A site that mixes exposed aromatic rings with charged side chains and a glycine-rich loop poses a chemical problem: a binder has to cover the nonpolar surface without stranding the polar groups beside it. The target here, a bacterial iron-sulfur cluster assembly accessory protein, presented such a site to an 84-residue minibinder.

Target sequence: MPVTLTETAASEVKRILGEQSVPDGTVLRVGVKGGGCSGFSYDLNFDSETSEKDRVTDFFGVKLAIEKKFDPYLDGTVIDFVTNDLGQRGFKFTNPNVVKSCGCGSSFSV

Starting binder: SHLTPEQAREVLEEFARKMAEVWVDPEVARILRRVMGEGDLSRRKVREAAREVARRHGDNEDTVFMIFVVMLQKIMRRRGLLPQ

Here is the predicted structure of the unmutated complex.
Amino acid sequence: MPVTLTETAASEVKRILGEQSVPDGTVLRVGVKGGGCSGFSYDLNFDSETSEKDRVTDFFGVKLAIEKKFDPYLDGTVIDFVTNDLGQRGFKFTNPNVVKSCGCGSSFSV
Amino acid sequence: SHLTPEQAREVLEEFARKMAEVWVDPEVARILRRVMGEGDLSRRKVREAAREVARRHGDNEDTVFMIFVVMLQKIMRRRGLLPQ
């Protein structure tokens, strides 16, 4: 199952894009940083280009690009835009592949 | 190690093919086959292979290593070679 972007998250992305006067064809690029003992973190960027190394999917008019090499980690991840317990709004990743540390390399904390 | 030589070779071959596919680079498979030989799936060899692939593609070595470990574990689990 690929990565999905909720309607609420897509709306926030479109709001940000409108503020920045970005080129036509701009995509939201999702990546993974880290990979050592500190675990992985998500990386969200806007990008004007994609390649055959990318999987590109449209959600509510937002083009989402993910490098195929990240498929093992990101499969089934849902990207939402929510309000936390402190009233702060932000993007939230819910990743079914995430588990507690279990012996180096099969899991990570978000 | 609990894998037979044939099991290790089969895991390596599937792993090499899958990594070349997602990196969109046939040389990735050649690097994996060369470094890991006849199915040396040890963490030391996986790290060495990850270093070469990362250097070739300008990737972070730790990130590539973890992708490799996760993919190998998924392949081995699917083949019934690891606990669920």

All structures and binding outcomes were predicted in silico, with designs judged by a model's interface score rather than by experiment.

At the start, binder helix 4 laid M66, I67, V70 and M71 across a patch formed by target F40, K69, F70, P72 and Y73, while binder K74 hydrogen-bonded to the target backbone. Binder V22, W23, V24 and D59 met a charged region comprising target E52, K53, K68 and K69. This binder was the first lead, and each design was made from, and compared with, the current lead.

## Design 1: positions 59 and 73

D59→P in a binder loop, with Q73→E in helix 4, was predicted to be deleterious. D59 had formed a salt bridge with target K69, whereas Q73 had no consistent partner. No reliable pose emerged. Proline removes the charge and restricts the backbone, a plausible cost, although the new glutamate may also have contributed.

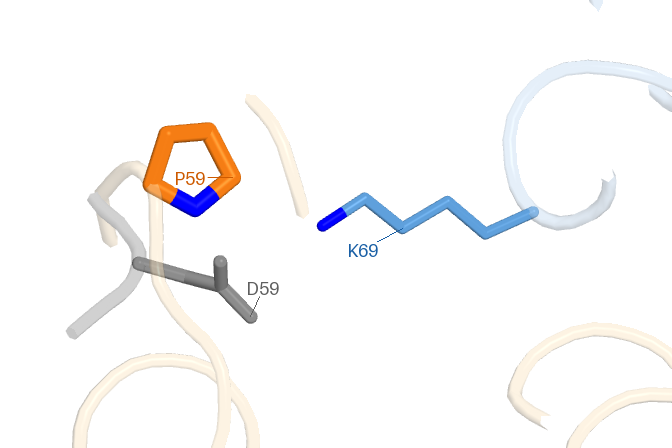
Binder D59→P near target K69, with the old side chain gray, the new one orange and the target blue. In every panel, a dashed line is a polar contact in that particular model; the description keeps to bonds found in a majority of the models.

## Design 2: positions 66 and 69

M66→A and V69→I, both in helix 4, gave a poorer predicted binder. M66 had rested against target F40 and Y73, while binder V69 had no steady contact. The variant could not be placed with confidence. Alanine was perhaps too short to reach both rings, but its effect could not be separated from the isoleucine's.

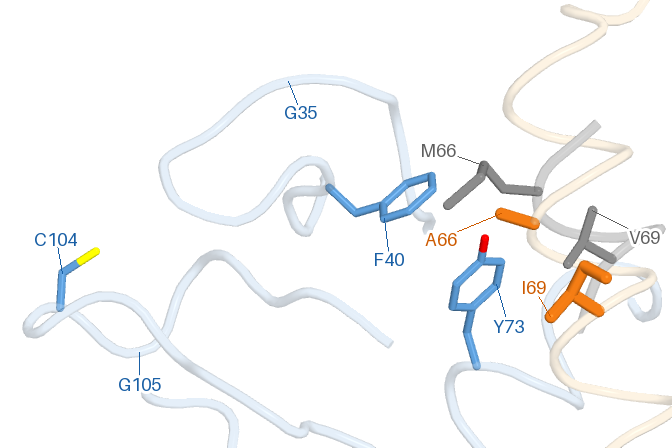
Binder M66→A and V69→I, with target G35, F40, Y73, C104 and G105.

## Design 3: positions 71 and 74

The helix 4 pair M71→I and K74→Q came out behind in the prediction. Both original residues had engaged target P72, M71 by packing and K74 by a hydrogen bond to its backbone. The new geometry was uncertain, but shortening both side chains may have loosened the hold on this proline.

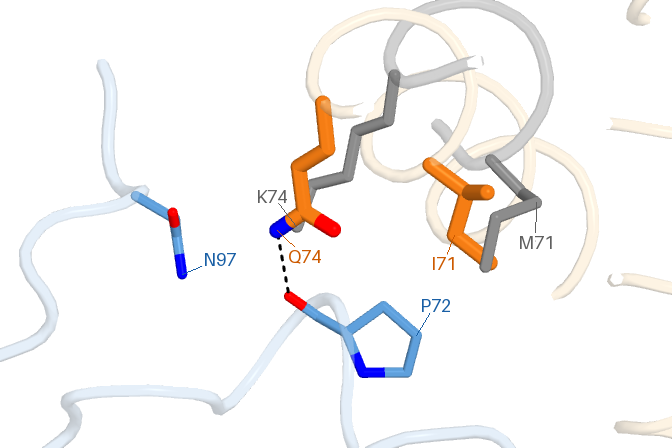
Binder M71→I and K74→Q beside target P72 and N97.

## Design 4: positions 22 and 43

With V22→Q in helix 1 and R43→E in helix 3, the design was far superior by the score and became the current lead. V22 had leaned on target K68 and K69. Q22 kept the K68 contact and made a backbone-to-backbone hydrogen bond with K69, while binder I67 lost its contact with that lysine.

Because the new bond used main-chain atoms, glutamine could have encouraged it only indirectly. Position 43 had no stable contact before or after, although its charge reversal might have suited the target's lysines at a distance. Neither edit could be credited alone, and both were carried forward.

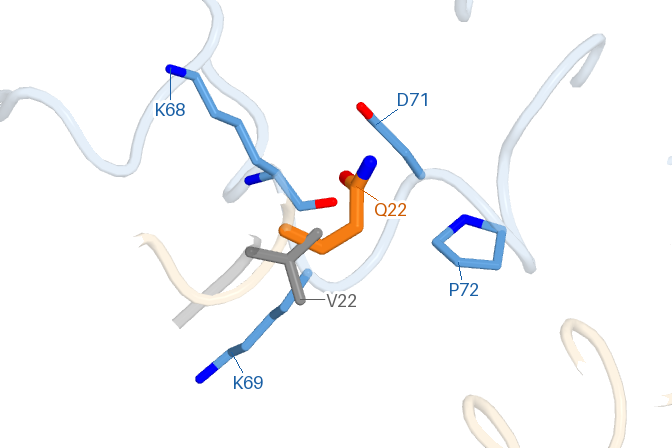
Binder V22→Q with target K68, K69, D71 and P72.

## Design 5: positions 62 and 66

D62→I and M66→K in helix 4 were predicted to diminish binding. D62 had lain against target F40, but I62 only grazed target G35 and G36. In the current lead, M66 touched target F40, Y73 and F108; K66 retained only F40 and hydrogen-bonded to the target G36 backbone. Binder E43 also picked up target F108. The new contacts apparently did not repay the lost aromatic packing.

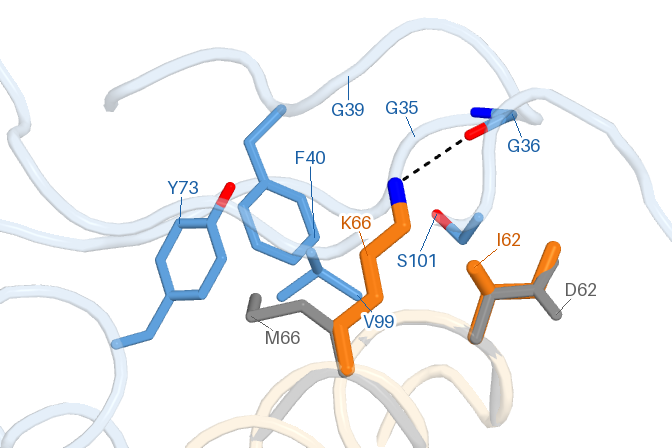
Binder D62→I and M66→K near target G35, G36, F40 and Y73, with the old binder laid onto the new pose.

## Design 6: positions 24 and 74

V24→P in a loop and K74→R in helix 4 came out far behind in the prediction. V24 had contacted target E52 and K53. In the current lead, K74 hydrogen-bonded to target N97 and the P72 backbone and formed a salt bridge with target D75. Without a dependable pose, the cause remained tentative: arginine's broader head might have fitted this network poorly, or proline might have distorted the loop.

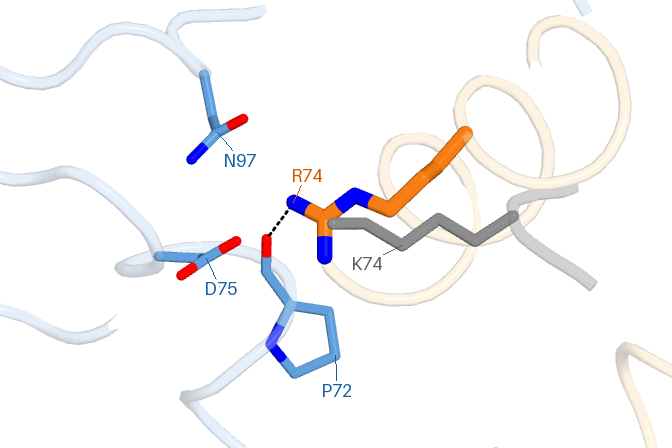
Binder K74→R with target P72, D75 and N97.

## Design 7: positions 24 and 66

The loop edit V24→R, with M66→I in helix 4, was predicted to be strongly deleterious. No convincing complex was found. The edits put at risk V24's packing with target E52 and K53 and M66's with target F40, Y73 and F108. Branched isoleucine may have followed those rings less well than flexible methionine, and arginine may have been repelled by K53.

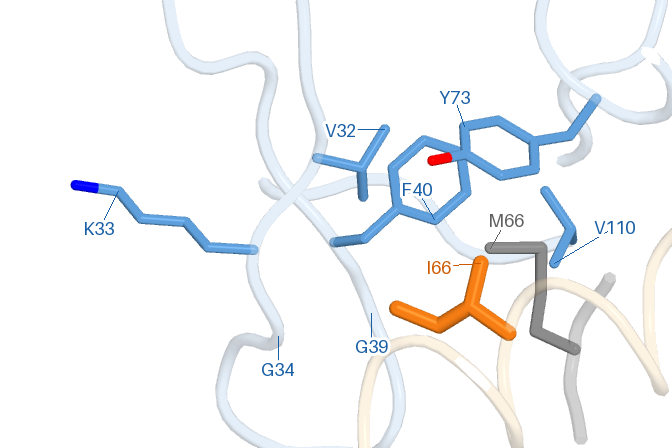
Binder M66→I among target residues including V32, F40, Y73 and V110.

## Design 8: positions 67 and 70

I67→V and V70→T in helix 4 made the design inferior by the score. V67 kept target P72 but lost target F70, and T70 kept P72 while exchanging target Y73 for N97. The pose shifted: binder T63 gained target F40 and F70, and binder M66 traded target Y73 for V99. A smaller side chain and a more polar one probably seated the helix less well on the aromatic patch.

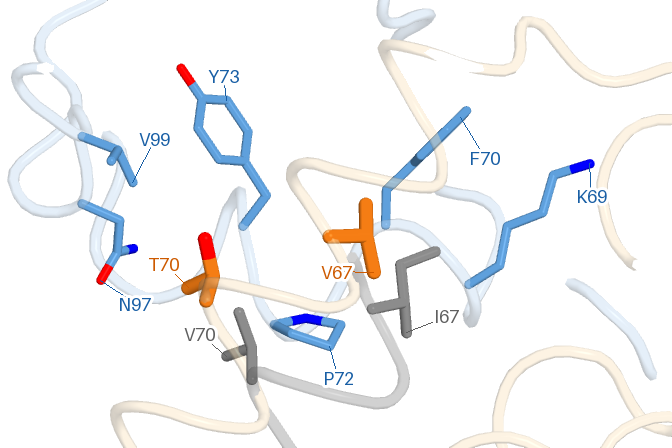
Binder I67→V and V70→T with target K69, F70, P72, Y73, N97 and V99.

## Design 9: positions 22 and 74

Q22→N in helix 1, with K74→M in helix 4, was predicted to be neutral, so the current lead stood. N22 preserved the packing with target K68 and the backbone bond to target K69. M74 gave up lysine's polar network and simply rested on target P72, while binder I67 regained target K69. Either each edit mattered little, or gains and losses cancelled.

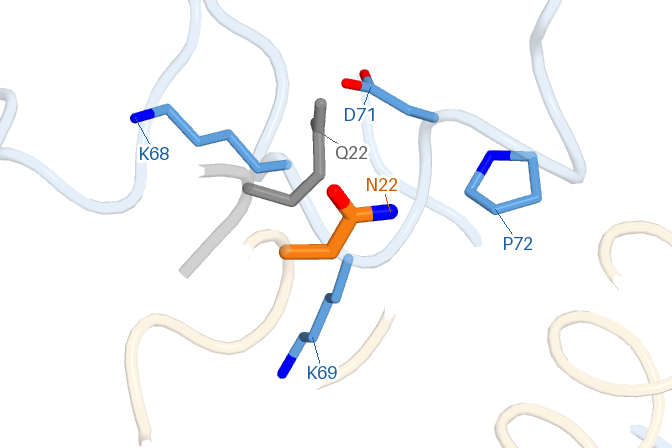
Binder Q22→N beside target K68, K69, D71 and P72.

## Design 10: positions 59 and 62

D59→P in the loop and D62→S in helix 4 gave a much poorer predicted binder. D59 had paired with target K69 and D62 had touched target F40; their replacements could not be reliably positioned. This second setback with P59 suggested that the salt bridge or the loop's shape mattered, although proline was never tested alone.

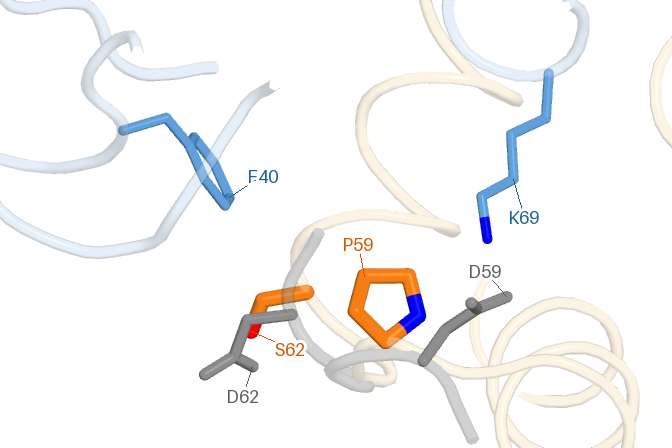
Binder D59→P and D62→S with target F40 and K69.

## Design 11: positions 62 and 74

D62→Y and K74→E in helix 4 were predicted to diminish binding sharply. The binding mode was left unresolved. Glutamate cannot donate lysine's hydrogen bond to the target P72 backbone, and it would probably have repelled target D75. Tyrosine might also have crowded the place where D62 met target F40.

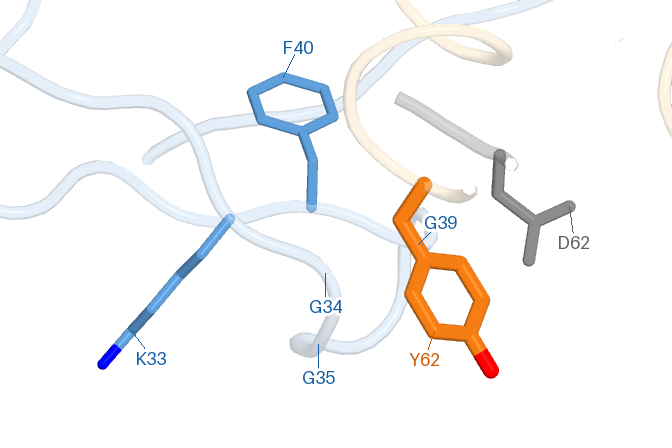
Binder D62→Y near target K33, G34, G35, G39 and F40.

## Design 12: positions 19 and 70

M19→F in helix 1 and V70→L in helix 4 came out behind in the prediction. F19 packed against target P72, which M19 had only brushed, and L70 kept valine's contacts with target P72 and Y73. The contacts did not explain the decline.

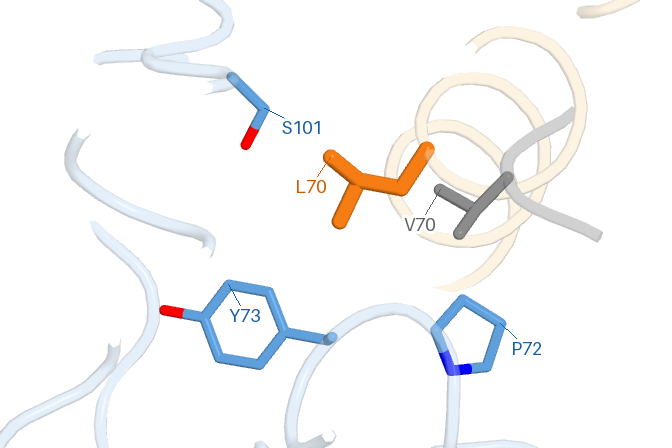
Binder V70→L with target P72, Y73 and S101.

## Design 13: positions 22 and 38

Q22→N in helix 1, with the loop edit E38→R, was predicted to boost binding greatly, and both edits entered the current lead. Like glutamine, N22 touched target K68 and shared a backbone hydrogen bond with target K69. Neither E38 nor R38 had a steady target partner, so these contacts left the gain unexplained.

Design 9 had also carried N22, with a neutral result. R38 may therefore have helped indirectly, through overall charge or the binder's fold, or M74 may have masked a benefit of asparagine in that earlier design.

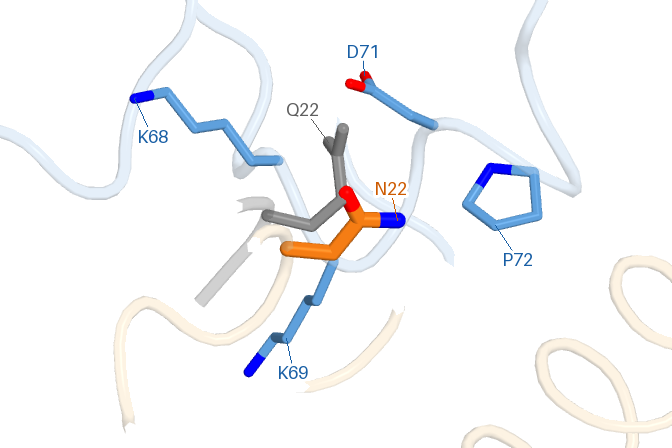
Binder Q22→N with target K68, K69, D71 and P72.

## Design 14: positions 22 and 63

N22→L in helix 1 and T63→I in helix 4 were far inferior by the score. N22 had engaged target K68 and K69, and T63 had hydrogen-bonded to the target G34 backbone. No trustworthy pose resulted. Isoleucine lacks threonine's hydroxyl and may have left that backbone unsatisfied. Leucine could still make a main-chain bond, but its shape may have disturbed the approach to K69.

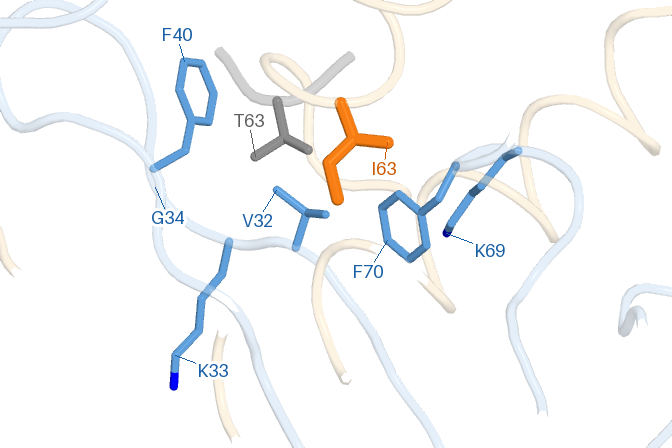
Binder T63→I near target G34, F40, K69 and F70, with the variant laid onto the earlier design's pose.

## Design 15: positions 65 and 74

The helix 4 edits F65→Y and K74→I were predicted to be highly deleterious. F65 had packed against target F108, whereas Y65 held no consistent contact. K74 had hydrogen-bonded to target N97 and the P72 backbone, whereas I74 scarcely reached P72. Since methionine had been tolerated in design 9, reach and flexibility at position 74 may have mattered as well as charge, though the lost ring contact could also have been responsible.

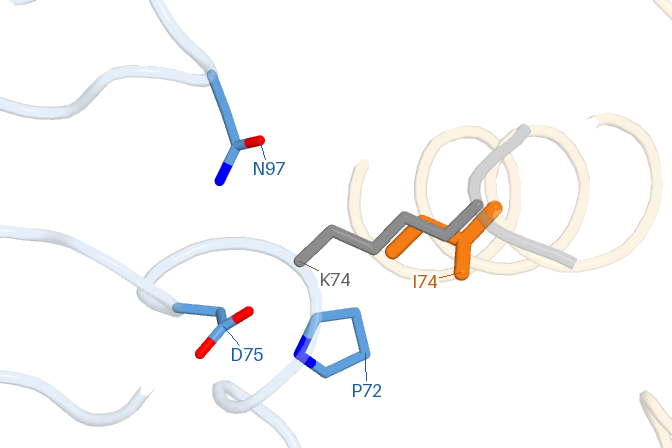
Binder K74→I with target P72, D75 and N97.

## Design 16: positions 62 and 65

D62→Q and F65→A in helix 4 came out about level in the prediction and were not kept. D62 had by then been resting on target G35, while Q62 only skimmed target G35, G36 and F40. A65 still touched target F108. Neither the carboxylate at 62 nor the ring at 65 appeared essential, at least in this combination.

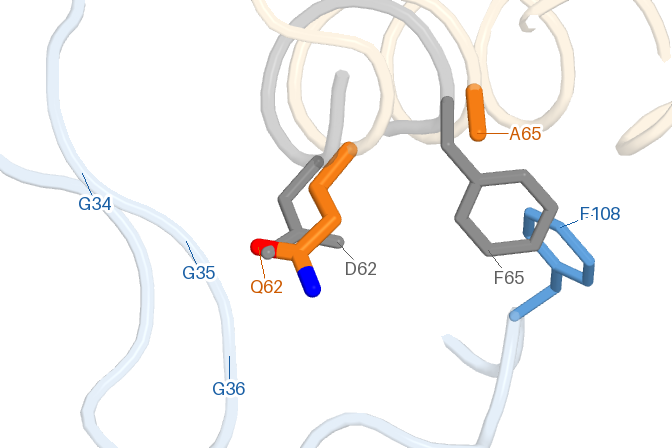
Binder D62→Q and F65→A with target G34, G35, G36 and F108.

## What the predictions favored

Design 13 was the best overall and a far better predicted binder than the start. It differed by V22→N, E38→R and R43→E, and its interface was modelled with confidence.

Final binder: SHLTPEQAREVLEEFARKMAENWVDPEVARILRRVMGRGDLSERKVREAAREVARRHGDNEDTVFMIFVVMLQKIMRRRGLLPQ

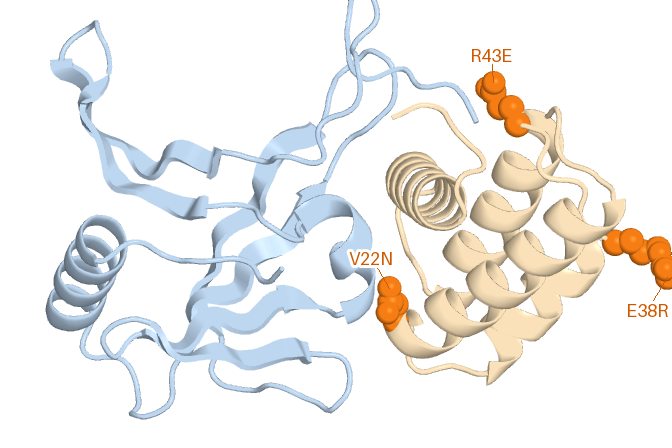
The whole final complex, with the target pale blue, the binder pale orange and side chains that differ from the start as orange spheres.

Because edits came in pairs, the preferences at single positions remained inferences. The predictions favored a nonpolar face on binder helix 4: flexible M66 against target F40 and Y73, I67 against target F70 and P72, V70 against target P72 and Y73, and M71 on target P72. Binder positions 65 and 69 covered target F108.

Around that face, they favored well-placed polar groups: an acid at binder 59 for target K69, a hydroxyl at 63 for the target G34 backbone, and a long, unbranched side chain such as lysine at 74 for target P72 and N97. Valine remained the choice at binder 24, beside target E52 and K53. Both large predicted gains combined an amide at binder 22, whose backbone bonded to target K69, with a charge reversal outside the contact surface.

The predictions disfavored designs with proline at binder 24 or 59, arginine at 24, alanine, isoleucine or lysine at 66, or glutamine, arginine, glutamate or isoleucine at 74. They also weighed against trimming 67 while making 70 polar, enlarging 19 and 70 together, and putting bulky nonpolar side chains at both 22 and 63.